# Building a minibinder against a C2 domain, one replacement at a time

The target is a C2 domain-containing protein from Lipomycetaceae, and the sequence used here may be just one domain of it. C2 domains are compact β-sandwich folds, and many of them bind calcium and membranes.

Target sequence: MAEINTASKMGAGGAGPEKLGVLIAIFIKGKNLPNRRKMGKQDPYCTARIAQNAQNTKTDKRGGQTPHWDHELRFDVYDTPDSQKMKVTVLDDNDARPELIGDALIDLKPAFERSSADGYDNWHPIMFKNKYAGEIFIEMTFYAKVRGRRPS

The binder is a 79-residue helical minibinder.

Starting binder sequence: GLTPRQREVLERLAQEFVEQVIRDAGARDEDAAFDRTHAMLRAIAKELKRQGVSAERARAIVLELRQAGTALEKYLRDQ

The two are predicted to dock like this:
């Protein structure tokens, strides 16, 4: 089923890209988010994508402009150009369809370069129509494969 | 499975963290309050690892503690 699709994608004689390790990204909180609703508090959540892998945090119902998620996402990292950035989109989970609050394209190199003991914890500005739309705090820890290689 | 020593260390550090969350309740500088408690959680993770807790388990314990701290902060704000 899924394995059949994976084998077809990899082709007849080739191995897939080398797995470099696992990135743990914990989406902690947001601040200074705009309120785009006419009335009431927003219900923010995040979508995060590395390469073909997209995942969501839980929704912070009525989190408004300062949501708290405290939500761990896990990404396998491969030796490919599209594994060097994480696309993050912050959305308001409303009744009709999610509405964009803001987004960011986050460079993962600082997380890859730090030891798993230290990690890379920082605020990341998000943007809406090229204007500052608040920030999200993400803890990132990269666990490199035991072979001792780092992404390069 | 934490050892009795590891559990004792965690209980003391968790109590200090909870007390800090309570002290920071209603703080005017919310960014400074967040920085303080975040630094405590990082220090707790580091100490658990020094005591022999695996990196993965230390991370999970600290995430649970952060989640409890967030819930406590929300409760205190609603009082």
């Amino acid at each position: 089923m899924a394995e059949i699709n994976t084998a077809s994608k990899m082709g007849a004689g080739g191995a897939g890209p080398e797995k470099l390790g696992v990135l743990i990204a914990i989406f902690i909180k947001g601040k200074n988010l705009p309120n785009r609703r006419k009335m009431g508090k927003q219900d923010p959540y995040c979508t995060a994508r590395i390469a073909q892998n997209a995942q969501n945090t839980k929704t912070d119902k009525r989190g408004g402009q300062t949501p708290h998620w405290d939500h761990e996402l896990r990404f396998d990292v491969y030796d490919t150009p599209d594994s060097q950035k994480m696309k993050v989109t912050v959305l308001d989970d409303n009744d009709a369809r999610p509405e964009l609050i803001g987004d960011a394209l986050i460079d993962l190199k600082p997380a890859f370069e730090r030891s798993s003991a230290d990690g890379y914890d920082n605020w990341h500005p998000i943007m809406f129509k090229n204007k500052y739309a608040g920030e999200i705090f993400i803890e990132m820890t990269f666990y490199a494969k035991v072979r001792g290689r780092r992404p390069s | 499975g934490l050892t009795p020593r590891q559990r004792e260390v965690l209980e003391r550090l968790a109590q200090e963290f909870v007390e800090q969350v309570i002290r920071d309740a209603g703080a005017r500088d919310e960014d400074a309050a967040f920085d303080r408690t975040h630094a405590m959680l990082r220090a707790i993770a580091k100490e658990l690892k020094r005591q022999g807790v695996s990196a993965e388990r230390a991370r999970a314990i600290v995430l649970e503690l952060r989640q409890a701290g967030t819930a406590l902060e929300k409760y205190l704000r609603d009082q």

All the structures and outcomes below come from computed interface scores, not from experiments.

Two binder helices do the work. On helix 2, Asp31 pairs with target Lys31, Phe34 sits among target Ile28, Lys29, Trp123 and Phe137, and His38 and Arg42 reach target Asp121. On helix 3, Arg59, Leu63, Arg66, Gln67, Thr70 and Lys74 run along target strands and loops rich in acidic residues. Each design below is compared with the baseline, meaning the best design so far.

## D31H, F34N and K49E

This design makes three replacements on helix 2. Asp31 forms a salt bridge with target Lys31, Phe34 fills the greasy patch around target Trp123, and Lys49 only grazes target Ser116 and Ala117.

Introducing D31H, F34N and K49E into the binder is predicted to lower its affinity for the target by a wide margin, so the baseline stays. The model finds no reliable placement for the new side chains. Polar Asn34 probably suits a hydrophobic patch poorly, but the three effects can't be separated.

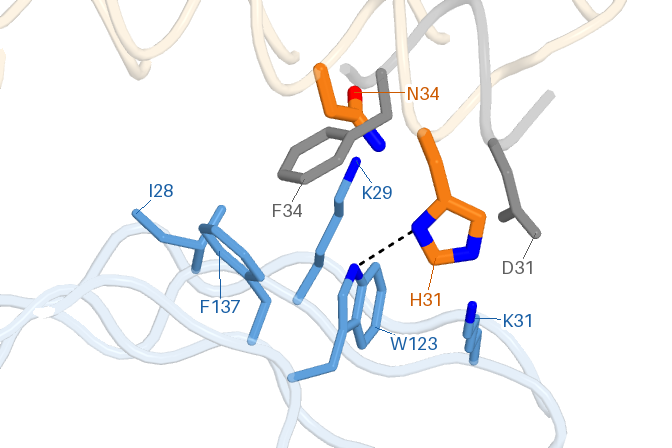
Close-up of F34N and D31H, with the old side chains gray, the new ones orange and target residues Ile28, Lys29, Lys31, Trp123 and Phe137 blue. Only one of the repeated predictions is pictured each time, with dashes for its possible hydrogen bonds; the text counts only contacts that most of the models share.

## F34Y, Q67R and E73R

Phe34 is again the hydrophobic contact on helix 2. On helix 3, Gln67 hydrogen-bonds to the backbone of target Asp70, and Glu73 lies at the edge, lightly touching target His68.

When F34Y, Q67R and E73R are introduced into the baseline, predicted binding to the target is greatly weakened, and none of them is kept. No trustworthy binding pose comes back. Tyr34 adds a polar hydroxyl to a greasy site, which may hurt, though any of the three could be responsible.

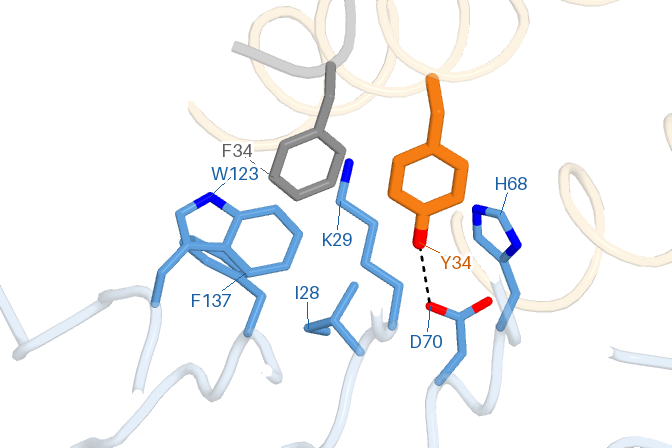
Close-up of F34Y, with target residues Ile28, Lys29, His68, Asp70, Trp123 and Phe137.

## R59A

Now a single replacement on helix 3. Arg59 forms a salt bridge with target Glu72, hydrogen-bonds to target Tyr143 and lies against Ile24.

Following R59A, the binder–target complex shows severely impaired predicted binding, and Arg59 is retained. The modelled pose is no longer dependable. Alanine has neither the charge nor the length to replace those contacts, which likely explains the drop.

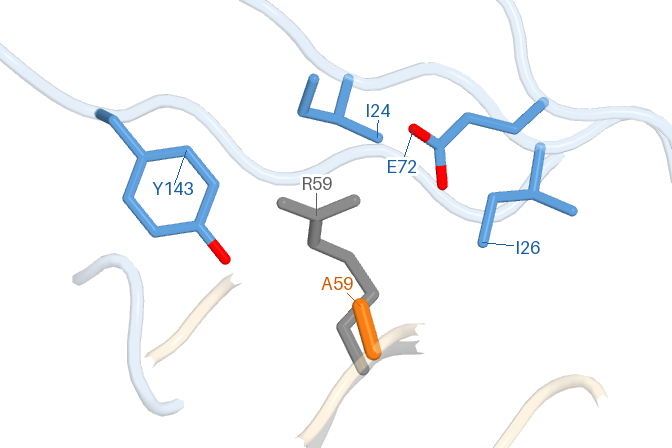
Close-up of R59A, with target residues Ile24, Ile26, Glu72 and Tyr143.

## F34W

Phe34 is tested alone here, with a larger aromatic in place of the one touching target Ile28, Lys29, Trp123 and Phe137.

Under the F34W variant, interaction with the target is predicted to be strongly disfavoured, so Phe34 stays. The model can't settle on a pose. Tryptophan is still aromatic and hydrophobic, so its extra bulk is the likelier problem.

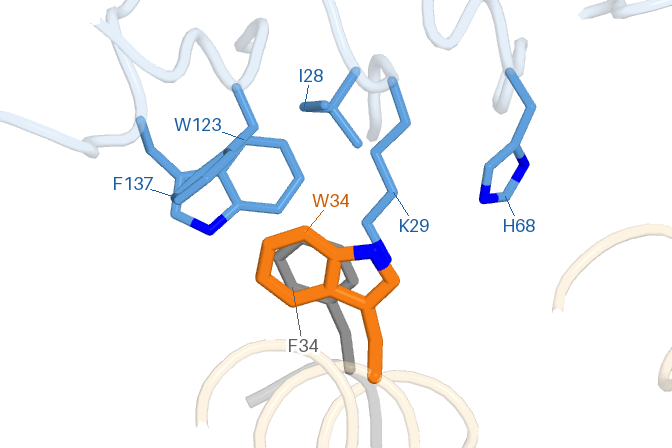
Close-up of F34W, with target residues Ile28, Lys29, His68, Trp123 and Phe137.

## R42H, L63V and Q67E

Arg42, on helix 2, forms a salt bridge with target Asp121 and hydrogen-bonds to the backbone of Asp118. On helix 3, Leu63 rests against target Ile26, and Gln67 engages Asp70.

Against the target, the R42H, L63V and Q67E variant is predicted to perform far worse than the baseline, which is unchanged. The new contacts can't be read with any confidence. Glu67 would put a negative charge beside target Asp70, a plausible source of repulsion, but the design doesn't isolate it.

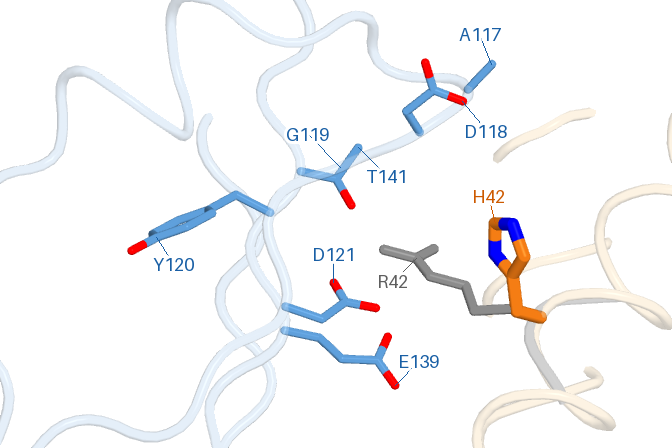
Close-up of R42H, with the variant laid onto the earlier design's pose and target residues Ala117, Asp118, Gly119, Tyr120, Asp121, Glu139 and Thr141.

## Q67H

This replacement isolates position 67 on helix 3, where Gln67 hydrogen-bonds to the backbone of target Asp70 and sits against that residue.

Introducing Q67H into the binder is predicted to lower its affinity for the target substantially, and glutamine is kept. The predicted complex is too uncertain to show what His67 does. Histidine is also polar, so its different shape may matter, but the contacts don't settle it.

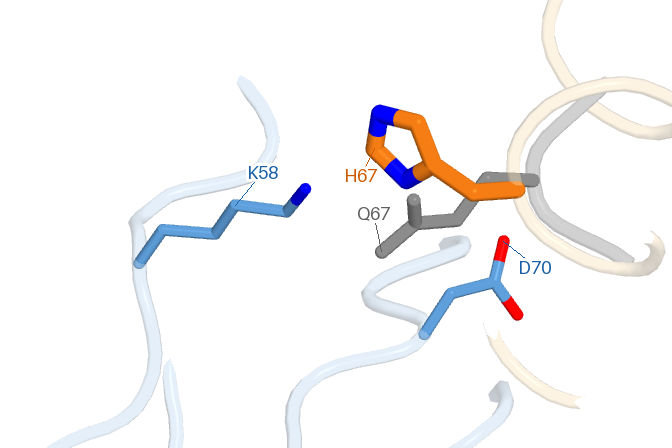
Close-up of Q67H, with target residues Lys58 and Asp70.

## R42N

Arg42 is now replaced by itself. Its baseline partners are Asp121, through a salt bridge, and the backbone of Asp118, both on the target.

When R42N is introduced into the baseline, predicted binding to the target is greatly weakened, and the replacement is dropped. This time there is a pose to read, and it has shifted: Asn42 hydrogen-bonds to target Glu72 instead. Asp31 loses its salt bridge with Lys31, Phe34 its contact with Trp123, and His38 its hydrogen bond to Asp121. Asparagine has no charge to pair with Asp121, which probably loosens this end of the helix.

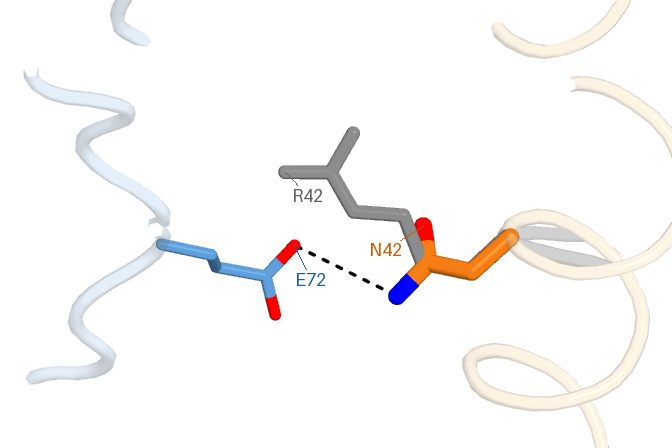
Close-up of R42N, with the old binder laid onto the new pose and target residue Glu72.

## H38Y, R59Q, Q67M and K74D

Four contact residues change together. His38 hydrogen-bonds to target Asp121 and touches Phe137, Arg59 pairs with Glu72, Gln67 meets Asp70, and Lys74, far along helix 3, forms a salt bridge with Asp60.

Following H38Y, R59Q, Q67M and K74D, the binder–target complex shows much poorer predicted binding, and the baseline holds. No convincing pose emerges. K74D places an acid opposite an acid, which is unfavourable on charge alone, though its share of the loss is unknown.

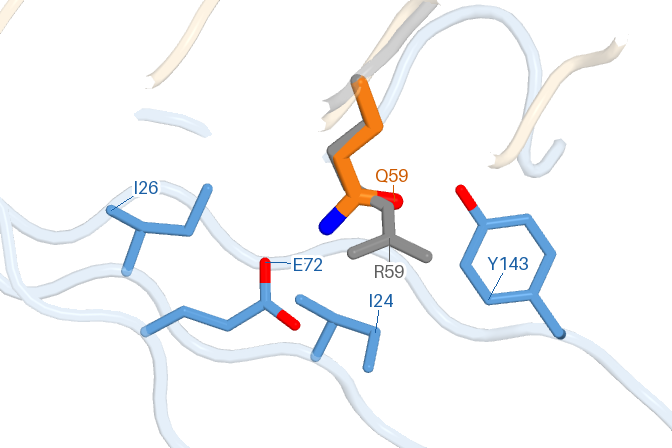
Close-up of R59Q, with the variant laid onto the earlier design's pose and target residues Ile24, Ile26, Glu72 and Tyr143.

## D31N, F34Y and R66Y

Asp31 and Phe34 hold their usual helix 2 contacts, with Lys31 and the Trp123 patch. Arg66, on helix 3, lies against target Ile28 and Asp70 and forms a salt bridge with Glu139.

Under the D31N, F34Y and R66Y variant, interaction with the target is predicted to be strongly disfavoured, and all three original residues remain. The model gives no clear view of the replacements. D31N and R66Y each remove a charge that had an opposite partner, a reasonable but unseparated explanation.

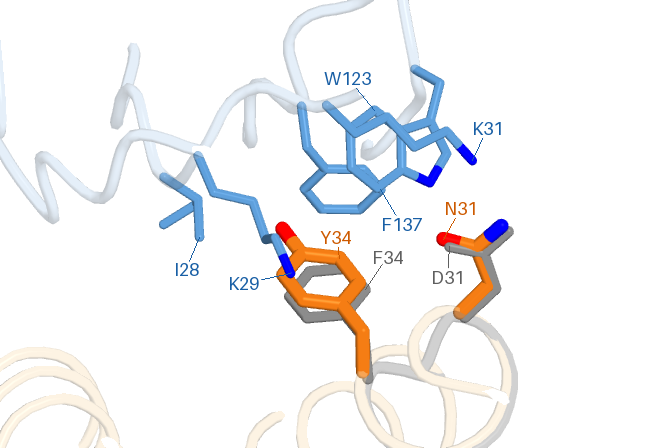
Close-up of F34Y and D31N, with the variant laid onto the earlier design's pose and target residues Ile28, Lys29, Lys31, Trp123 and Phe137.

## A27S, L63A and E73R

Ala27 is in a loop with no lasting target contact. Leu63 covers target Ile26 from helix 3, and Glu73 only brushes His68.

Against the target, the A27S, L63A and E73R variant is predicted to perform far worse than the baseline, which carries on as before. The pose can't be trusted. Alanine offers much less hydrophobic surface to Ile26 than leucine does, so L63A is a natural suspect, but not an isolated one.

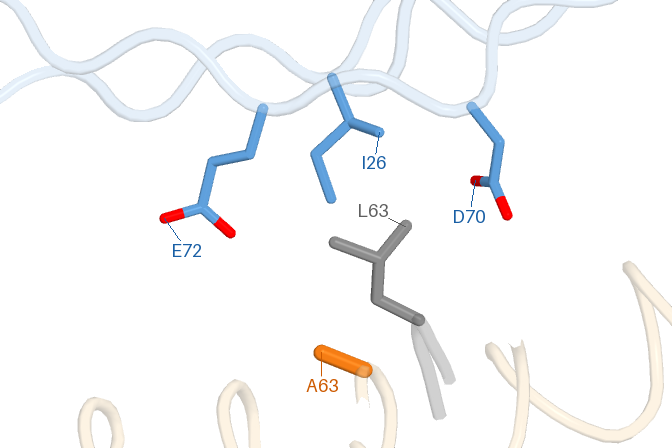
Close-up of L63A, with target residues Ile26, Asp70 and Glu72.

## F34T

Phe34 is again replaced alone, this time by a small side chain facing target Ile28, Lys29, Trp123 and Phe137.

Introducing F34T into the binder is predicted to lower its affinity for the target markedly, so phenylalanine stays. No well-defined pose survives. Threonine is smaller and has no aromatic ring, so it probably leaves the patch poorly filled.

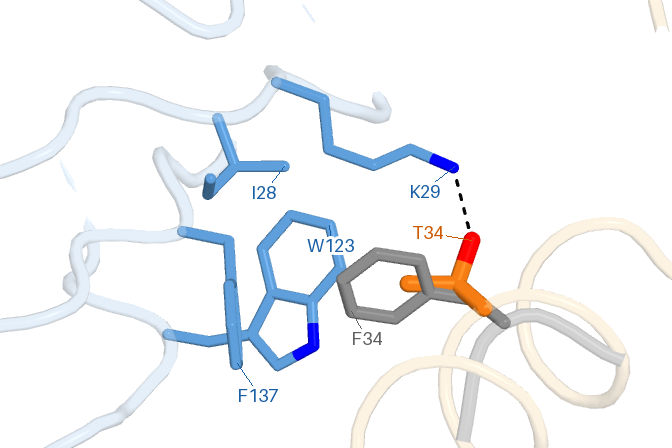
Close-up of F34T, with target residues Ile28, Lys29, Trp123 and Phe137.

## R42I, K49R, Q67Y and E73R

Arg42 pairs with target Asp121, and Gln67 hydrogen-bonds to the backbone of Asp70. Lys49 and Glu73 are peripheral, near Ser116 and Ala117 in one case and His68 in the other.

When R42I, K49R, Q67Y and E73R are introduced into the baseline, predicted binding to the target is much weaker, and none is adopted. The new side chains have no reliable positions. Isoleucine can't form a salt bridge with Asp121, which may contribute, but four changes are mixed here.

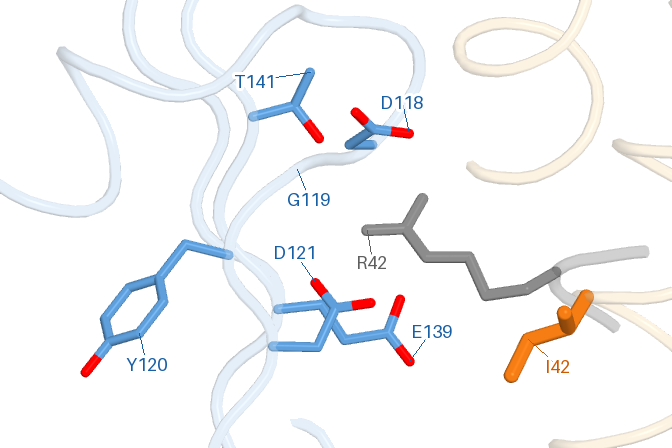
Close-up of R42I, with target residues Asp118, Gly119, Tyr120, Asp121, Glu139 and Thr141.

## R66E

This single replacement reverses a charge on helix 3. Arg66 forms a salt bridge with target Glu139 and lies against Ile28 and Asp70.

Following R66E, the binder–target complex shows severely impaired predicted binding, and Arg66 is kept. The model loses its grip on the pose. Glutamate would face acidic Glu139 and Asp70, so charge repulsion is the likely reason.

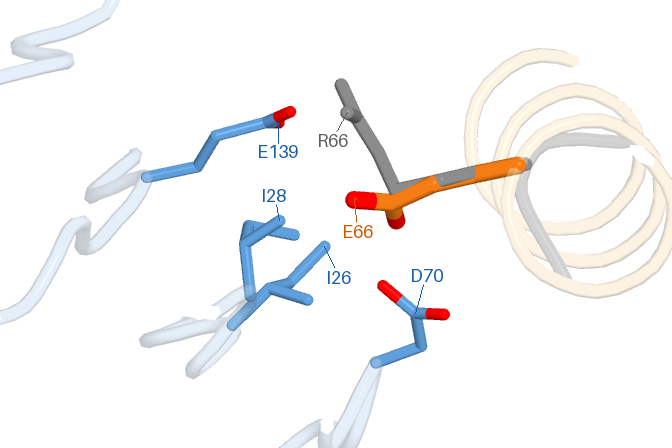
Close-up of R66E, with the variant laid onto the earlier design's pose and target residues Ile26, Ile28, Asp70 and Glu139.

## E30P, A55E and R59Q

Glu30, on helix 2, makes no steady target contact. Ala55, on helix 3, just reaches target Tyr143, while Arg59 holds Glu72 and Tyr143.

Under the E30P, A55E and R59Q variant, interaction with the target is predicted to be strongly disfavoured, and the baseline is unchanged. There is no dependable pose to interpret. Proline tends to disrupt helices and R59Q gives up a charge, so there are at least two candidate causes.

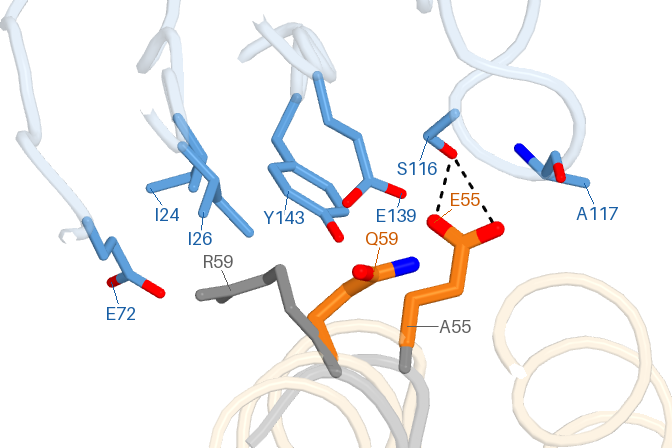
Close-up of R59Q and A55E, with target residues Ile24, Ile26, Glu72, Ser116, Ala117, Glu139 and Tyr143.

## K49I

Lys49 is replaced alone. It sits near the end of helix 2, in slight contact with target Ser116 and Ala117.

Against the target, the K49I variant is predicted to perform far better than the baseline, so Ile49 is carried forward. Oddly, Ile49 makes no steady target contact in this model. The contacts therefore don't explain the gain.

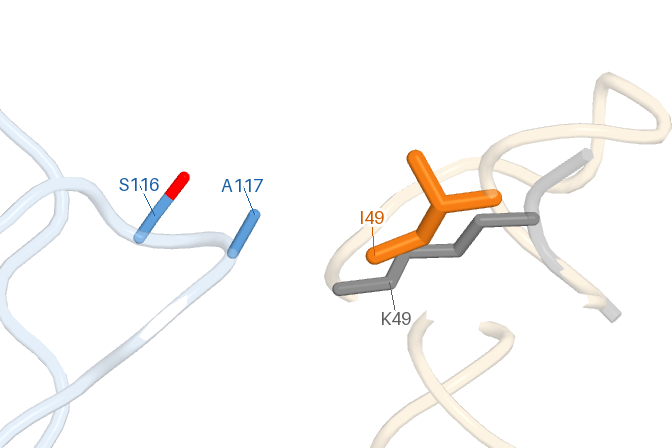
Close-up of K49I, with target residues Ser116 and Ala117.

## D31I, F34Y, R66I and T70S

With Ile49 in place, four contact residues change. Asp31 pairs with target Lys31, Phe34 fills the Trp123 patch, Arg66 pairs with Glu139, and Thr70 touches His68 and hydrogen-bonds to Asp70.

Introducing D31I, F34Y, R66I and T70S into the binder is predicted to lower its affinity for the target sharply, and the Ile49 design remains the baseline. No credible pose is found. Two charged partners are lost at once, a likely but unproven cause.

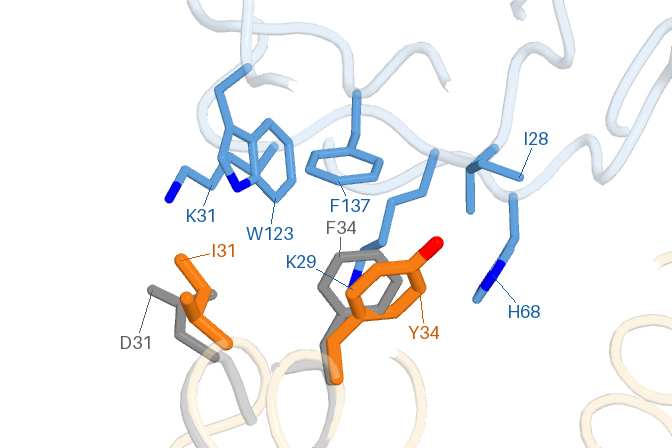
Close-up of F34Y and D31I, with the variant laid onto the earlier design's pose and target residues Ile28, Lys29, Lys31, His68, Trp123 and Phe137.

## A55P, R59K and V62A

All three are on helix 3. Ala55 lightly touches target Ser116 and Tyr143, Arg59 forms a salt bridge with Glu72 and contacts Ile24, Ile26 and Tyr143, and Val62 has no steady contact.

When A55P, R59K and V62A are introduced into the baseline, predicted binding to the target is improved, and all three are carried forward. Pro55 now rests on Ser116, and Lys59 gives up Glu72 for a hydrogen bond to Thr141. Elsewhere, Arg42 gains a salt bridge with Asp118 and Ile49 settles on Ala117. Those gains may outweigh the lost salt bridge, but no one replacement can claim them.

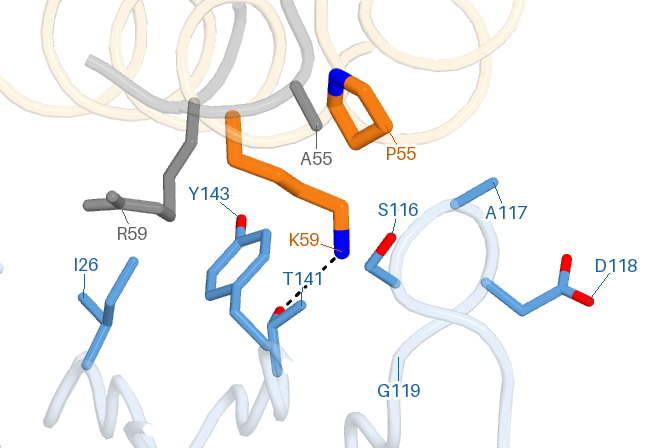
Close-up of R59K and A55P, with target residues Ile26, Ser116, Ala117, Asp118, Gly119, Thr141 and Tyr143.

## R42K, K46H, E56R and D78A

Arg42 now forms salt bridges with both target Asp118 and Asp121, and Lys46 pairs with Asp118. Glu56, on helix 3, lies against Tyr143, and Asp78, near the end of the chain, touches nothing steadily.

Following R42K, K46H, E56R and D78A, the binder–target complex shows improved predicted binding, and the four replacements join the baseline. Lys42 keeps Asp121 and the Asp118 backbone, while His46 hydrogen-bonds to the backbone of Ala117. Arg56 forms a salt bridge with Glu72 and touches Ile24 and Tyr143. Swapping an acid for a base near Glu72 makes sense on charge, though the gain belongs to the group.

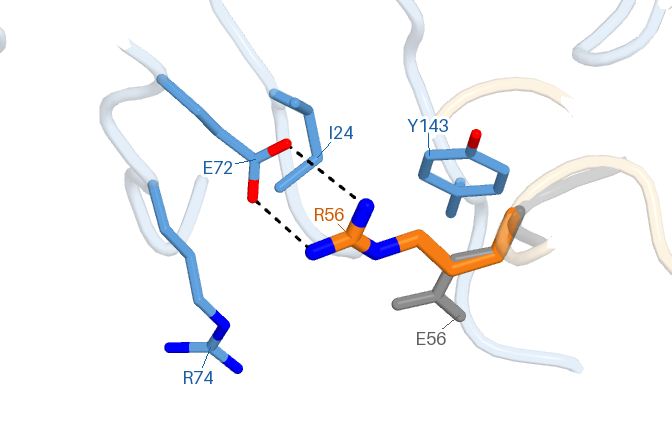
Close-up of E56R, with target residues Ile24, Glu72, Arg74 and Tyr143.

## P55I

Pro55, at the start of helix 3, rests against target Ser116. Here it is replaced alone.

Under the P55I variant, interaction with the target is predicted to be essentially unaffected, so the baseline keeps Pro55. Ile55 does touch more, adding Ala117 and Tyr143 to Ser116. However, His38 loses its hydrogen bond to Asp121, His46 loses the Ala117 backbone, and Ile49 loses Ala117. Gains and losses probably cancel.

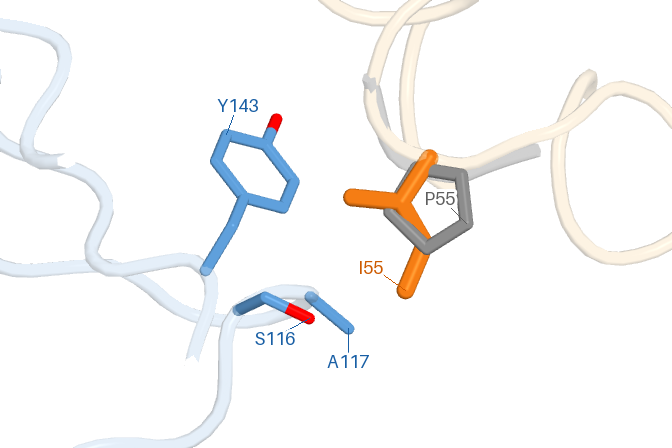
Close-up of P55I, with target residues Ser116, Ala117 and Tyr143.

## The best design

The overall best is the baseline that P55I is tested against. It carries R42K, K46H, K49I, A55P, E56R, R59K, V62A and D78A, and it is predicted to bind far better than the starting design.

Final binder sequence: GLTPRQREVLERLAQEFVEQVIRDAGARDEDAAFDRTHAMLKAIAHELIRQGVSPRRAKAIALELRQAGTALEKYLRAQ

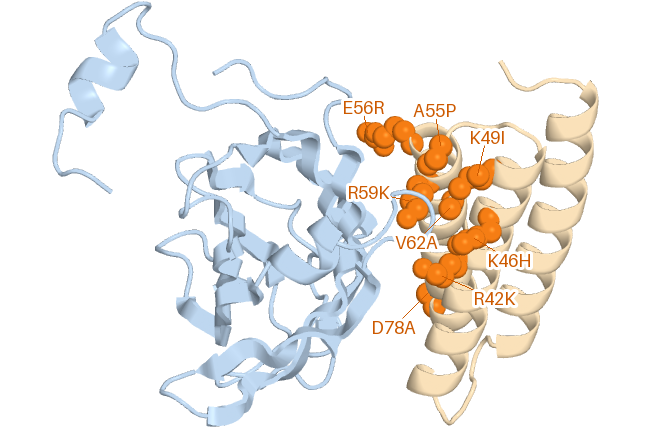
The whole final complex, with the target pale blue, the binder pale orange and the side chains that differ from the start shown as orange spheres.

## What this target wants from a binder

The predictions favor phenylalanine at position 34, against target Ile28, Lys29, Trp123 and Phe137. Tryptophan and threonine each fail alone, while tyrosine and asparagine fail only in mixed designs.

Much of the remaining surface is acidic, and it appears to want positive charge. Position 42 accepts arginine or lysine near Asp118 and Asp121, but asparagine alone is costly. Position 59 works as arginine or, within a winning group, as lysine, and alanine alone is poor. Arg66 should not become glutamate. Arg56 facing Glu72 and Lys74 facing Asp60 fit the same pattern, without being tested alone.

Gln67 is best left in place: histidine fails alone, and every other replacement there fails in company. Asp31, opposite target Lys31, and Leu63, on Ile26, also look worth keeping, though they were changed only in groups.

Near target Ser116 and Ala117, Ile49 brings a large predicted gain that its contacts don't explain, and position 55 tolerates proline or isoleucine about equally. Above all, avoid placing acids against the target's acidic residues, and avoid resizing the aromatic at position 34.